Scientist: The target is thioredoxin H5 from Arabidopsis thaliana: AGEGEVIACHTLEVWNEKVKDANESKKLIVIDFTASWCPPCRFIAPVFAEMAKKFTNVVFFKIDVDELQAVAQEFKVEAMPTFVFMKEGNIIDRVVGAAKDEINEKLMKHGGLVASA

The starting binder is a nanobody, numbered sequentially along its chain: EVQLLESGGGLVQPGGSLRLSCAASGFTLIDYPMSWVRQAPGKGPEWVSGILRGTGLTYYARSVKGRFTISRDNSKNTLYLQMNSLRAEDTAVYYCARYDLPEGGDDDEEPLEYRGQGTLVTVSS

Colleague: All the structures and binding effects here come from computation rather than measurement.

Scientist: In the binder's CDR3, Pro111 rests against target Ser36 and Arg42. What does p.Pro111Asn do?

Colleague: It is predicted to diminish binding, so the starting design remains the template, the best so far. The variant cannot be placed reliably on the target. Proline's rigid ring may help shape the loop.

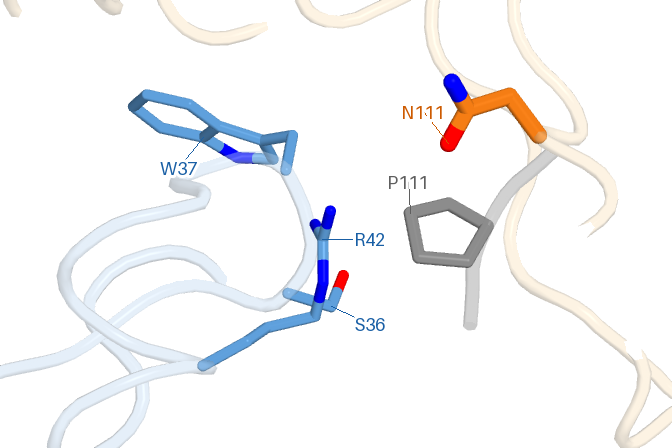
The p.Pro111Asn variant laid onto the template's pose, with the old side chain gray, the new one orange, and target Ser36, Trp37 and Arg42 blue. These views use one predicted model apiece and draw its polar contacts as dashes; the text goes by what most predictions agree on, which may be fewer bonds.

Scientist: Binder Asp107, also in CDR3, lies near the similarly charged target Glu67. How does p.Asp107Asn fare?

Colleague: It scores about level with the template, which stays. Asn107 has no consistent partner, while binder Leu101 gains contact with target Asp66. Relieving that charge repulsion apparently offers little on balance.

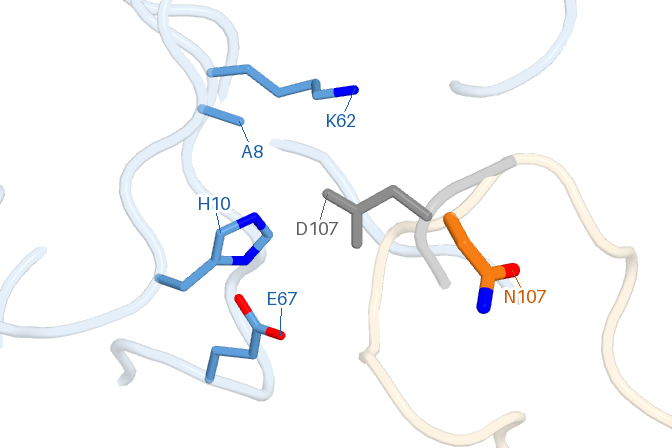
The p.Asp107Asn edit with target Ala8, His10, Lys62 and Glu67.

Scientist: In CDR2, Tyr59 lies against target Trp37, Val65, Val77, Glu78 and Met80. What about p.Tyr59Arg?

Colleague: Predicted binding hardly changes, and tyrosine stays. The binder sits differently, with Arg59 touching target Trp37 and forming a salt bridge to target Asp66. That pairing may offset the lost packing.

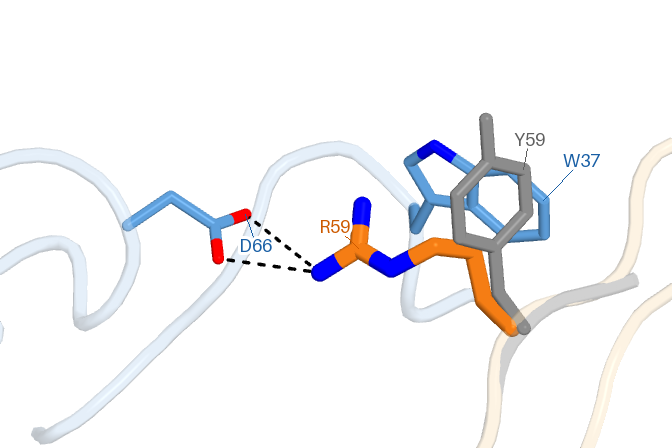
The p.Tyr59Arg edit with target Trp37 and Asp66, the old binder laid onto the new pose.

Scientist: Arg53 of CDR2 only grazes target Gln69. And p.Arg53Phe?

Colleague: That variant is inferior by the score and is dropped. It has no dependable pose, and arginine's faint contact does not explain the loss.

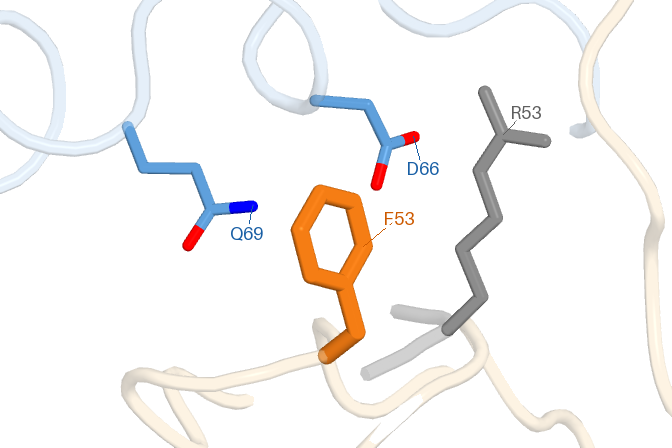
The p.Arg53Phe edit beside target Asp66 and Gln69.

Scientist: Leu101 in CDR3 brushes target Ser36, Trp37 and Asp66. What follows from p.Leu101Gln?

Colleague: The modelled interaction gets weaker, so leucine stays. The variant's placement is uncertain. Leucine might support the loop through nonpolar packing, but its light contacts leave the cause open.

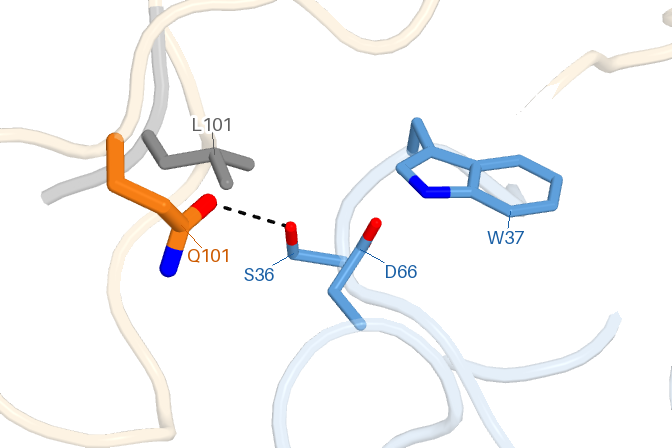
The p.Leu101Gln edit with target Ser36, Trp37 and Asp66.

Scientist: Leu57 in CDR2 leans on target Gln69. How about p.Leu57Thr?

Colleague: The score is much the same, and the template stands. The smaller threonine makes no lasting target contact, suggesting that leucine's packing contributes little here.

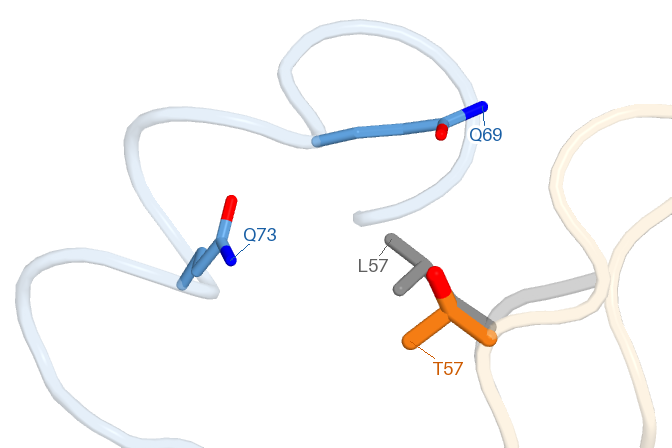
The p.Leu57Thr edit with target Gln69 and Gln73.

Scientist: Leu52, in the same loop, touches target Trp37, Val65 and Gln69. What does p.Leu52Asn do?

Colleague: It is predicted to boost binding, and this variant becomes the template. Asn52 only skims those residues and target Asp66. An amide may suit this partly polar patch, though the contacts do not account for the gain.

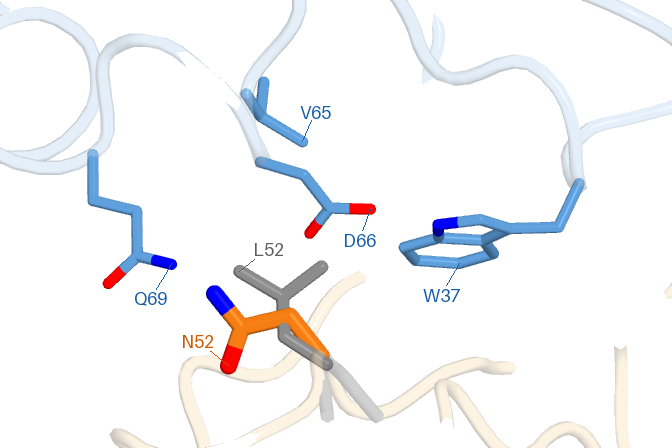
The p.Leu52Asn edit among target Trp37, Val65, Asp66 and Gln69.

Scientist: In CDR1, Pro33 sits against target Trp37. What happens with p.Pro33Val?

Colleague: It roughly ties with the template and is not kept. Valine, similarly compact and nonpolar, still meets Trp37, which may explain the tolerance. Binder Tyr59 gains contact with that tryptophan, while binder Trp47 loses target Pro40.

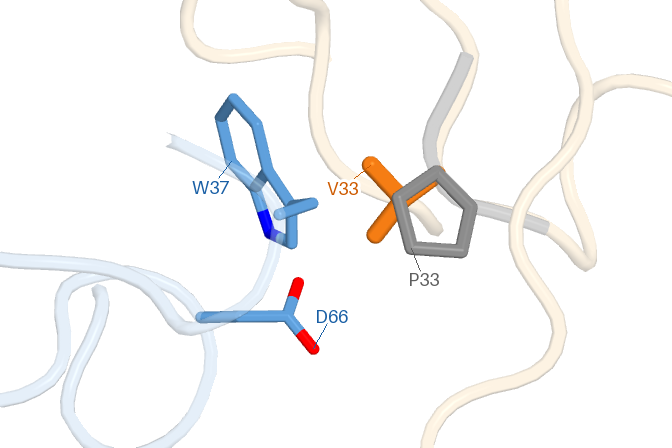
The p.Pro33Val edit with target Trp37 and Asp66.

Scientist: And p.Pro33Trp, at that same contact with target Trp37?

Colleague: It scores below the template, so proline stays. No convincing pose emerges. Since valine is tolerated, tryptophan is probably too bulky for the space.

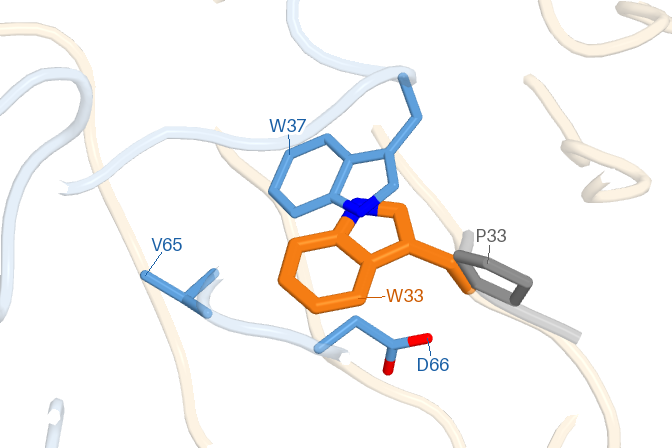
The p.Pro33Trp edit with target Trp37, Val65 and Asp66.

Scientist: Binder Tyr59 now contacts target Val65, Val77, Glu78 and Met80. How does p.Tyr59Leu compare?

Colleague: It is inferior by the score and is set aside. Leu59 touches target Trp37, Val77, Glu78, Ala79 and Met80 but misses Val65, and binder Leu57 loses target Gln69 and Gln73. Reach may matter, since the longer arginine is tolerated, albeit in another pose.

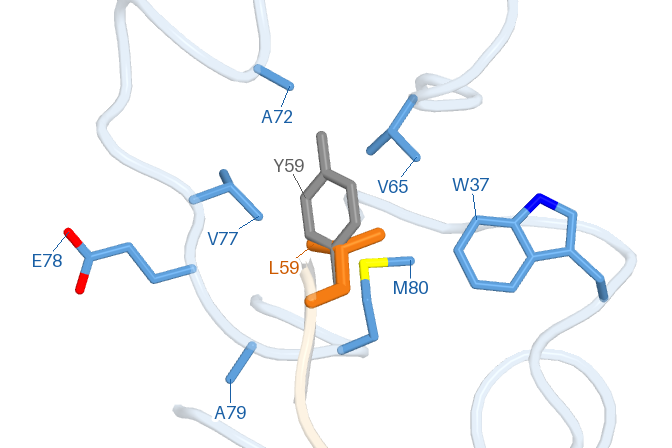
The p.Tyr59Leu edit with target Trp37, Val65, Val77, Glu78, Ala79 and Met80.

Scientist: In this template, binder Asp107 packs against target Lys62 and forms a salt bridge with it. What about p.Asp107Pro?

Colleague: The modelled interaction gets stronger, and the edit joins the template. Pro107 nestles against target Thr34, Ala35 and Asp64, while binder Asp108 takes over the bridge to Lys62. Binder Tyr59 also picks up target Trp37. Proline plausibly steadies the loop and adds packing without sacrificing the charge pair.

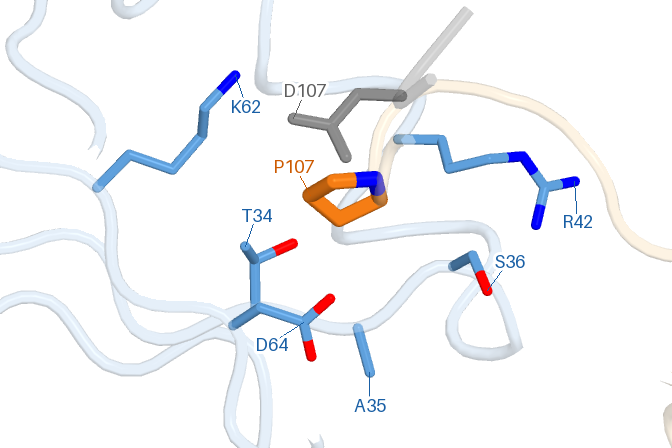
The p.Asp107Pro edit with target Thr34, Ala35, Lys62 and Asp64.

Scientist: Binder Leu57 currently touches target Gln69 and Gln73. What comes of p.Leu57Tyr?

Colleague: The variant is superior by the score and becomes the template. Tyr57 keeps the same partners, and hydrogen bonds appear from binder Asn52 to target Asp66 and from binder Tyr59 to target Gln73. The broad ring may seat CDR2 so that its neighbours can make these bonds.

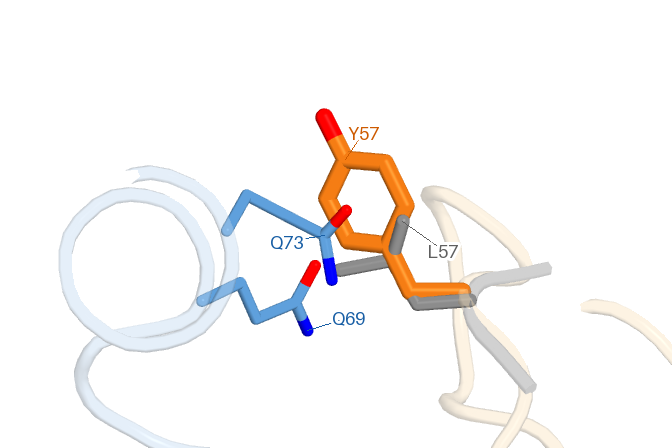
The p.Leu57Tyr edit beside target Gln69 and Gln73.

Scientist: Binder Asn52 has that bond to target Asp66 and rests on target Gln69. What does the reversal, p.Asn52Leu, do?

Colleague: Predicted binding is essentially unchanged, and asparagine stays. Leucine packs against target Trp37, Val65, Asp66 and Gln69, perhaps compensating for the hydrogen bond. Asparagine's earlier advantage seems to depend on the surrounding sequence.

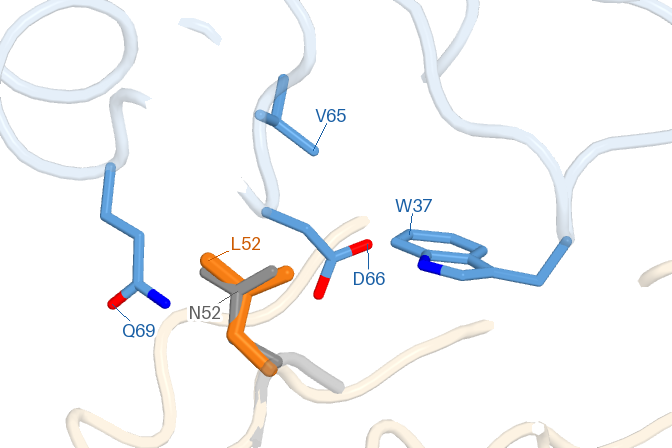
The p.Asn52Leu edit with target Trp37, Val65, Asp66 and Gln69.

Scientist: And p.Asn52Ser, starting from the same contacts with target Asp66 and Gln69?

Colleague: That edit is predicted to diminish binding and is left out. Serine scarcely reaches either residue, although binder Arg62 gains target Gly97 and binder Pro111 gains target Trp37. It is probably too short to supply asparagine's hydrogen bond or leucine's packing.

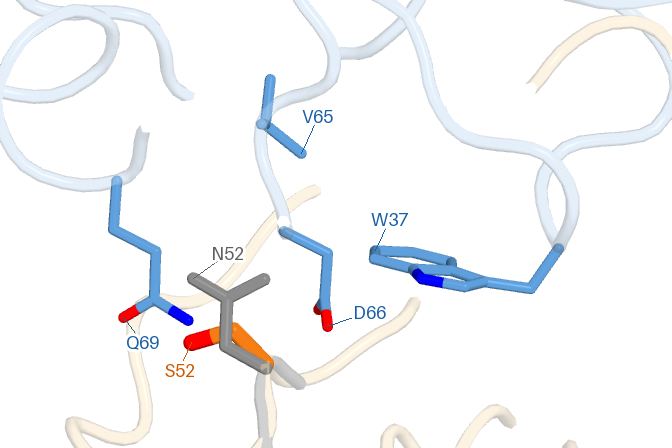
The p.Asn52Ser edit with target Trp37, Val65, Asp66 and Gln69.

Scientist: Glu110 in CDR3 lies along target Arg42 and makes a salt bridge with it. How does p.Glu110Asp fare?

Colleague: It scores far below the template, so glutamate stays. Aspartate keeps the salt bridge but loses the packing. Charge alone seems insufficient, and glutamate's extra methylene may let it meet the arginine without straining the loop.

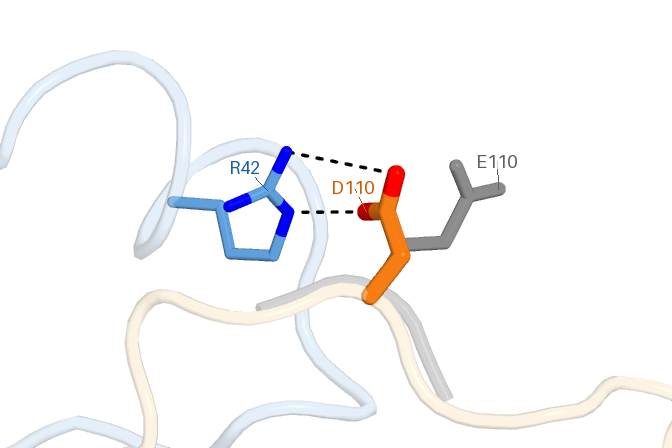
The p.Glu110Asp edit beside target Arg42.

Scientist: Binder Pro107 contacts target Thr34, Ala35, Lys62 and Asp64. What about the reversal p.Pro107Asp?

Colleague: The modelled interaction gets weaker, and proline is retained. Asp107 forms a hydrogen bond to target His10 and a salt bridge to target Lys62, and binder Arg62 gains target Gly97. However, binder Asp108 loses its bridge to Lys62, and binder Tyr59 loses target Trp37. The new polar contacts apparently cannot replace proline's packing and rigidity.

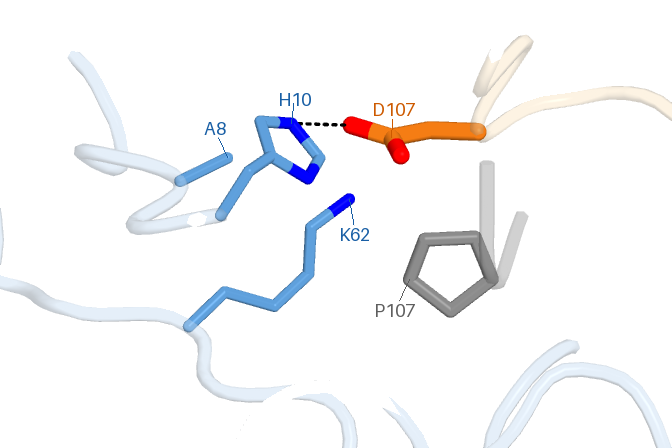
The p.Pro107Asp edit with target Ala8, His10 and Lys62, the old binder laid onto the new pose.

Scientist: Tyr99 in CDR3 presses against target Trp37. What does p.Tyr99Leu do?

Colleague: It is predicted to diminish binding greatly and is not adopted. Leu99 touches target Trp37 and Pro39, binder Arg53 gains a salt bridge to target Asp66, and binder Leu101 trades target Asp66 for Ser36. Meanwhile, binder Trp47 loses target Cys38, and binder Pro107 loses target Thr34. A flat aromatic ring may fit Trp37 better and keep the surrounding contacts aligned.

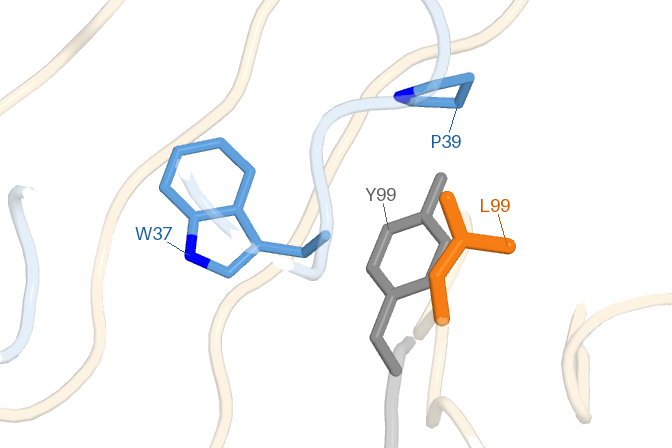
The p.Tyr99Leu edit with target Trp37 and Pro39, the old binder laid onto the new pose.

Scientist: Which design ranks highest overall?

Colleague: The one carrying p.Leu52Asn, p.Leu57Tyr and p.Asp107Pro. It scores far above the start, with moderate confidence in its predicted interface. Its sequence is: EVQLLESGGGLVQPGGSLRLSCAASGFTLIDYPMSWVRQAPGKGPEWVSGINRGTGYTYYARSVKGRFTISRDNSKNTLYLQMNSLRAEDTAVYYCARYDLPEGGDPDEEPLEYRGQGTLVTVSS

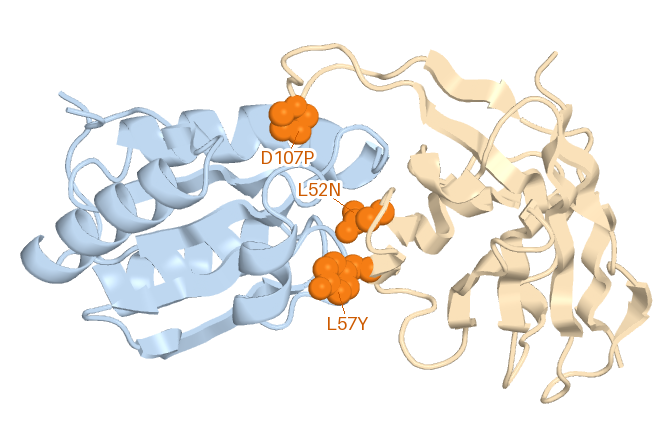
The whole final complex, with the target pale blue, the binder pale orange and the side chains that differ from the start as orange spheres.

Scientist: What does this target want from a binder?

Colleague: The predictions favor surrounding target Trp37 with the binder's aromatic Trp47, Tyr59 and Tyr99, plus a compact proline or valine at position 33. In CDR2, they favor tyrosine at 57 against target Gln69 and Gln73, and asparagine or leucine at 52 to reach target Asp66. In CDR3, they favor proline at 107, with Asp108 paired to target Lys62, and glutamate at 110 against target Arg42.

The binder's framework also contributes in the model, though no variant tests it. Besides the packing by Trp47, Tyr60 bonds backbone to backbone with target Glu78 and Met80, while Arg62 and Lys65 form salt bridges to target Glu102 and Glu78, respectively.

The predictions argue most strongly against aspartate at binder position 110 and leucine at 99. They also disfavor tryptophan at 33, serine at 52, phenylalanine at 53, leucine at 59, glutamine at 101 and asparagine at 111. Keeping a charge, or editing a residue with only faint target contact, can still cost predicted binding.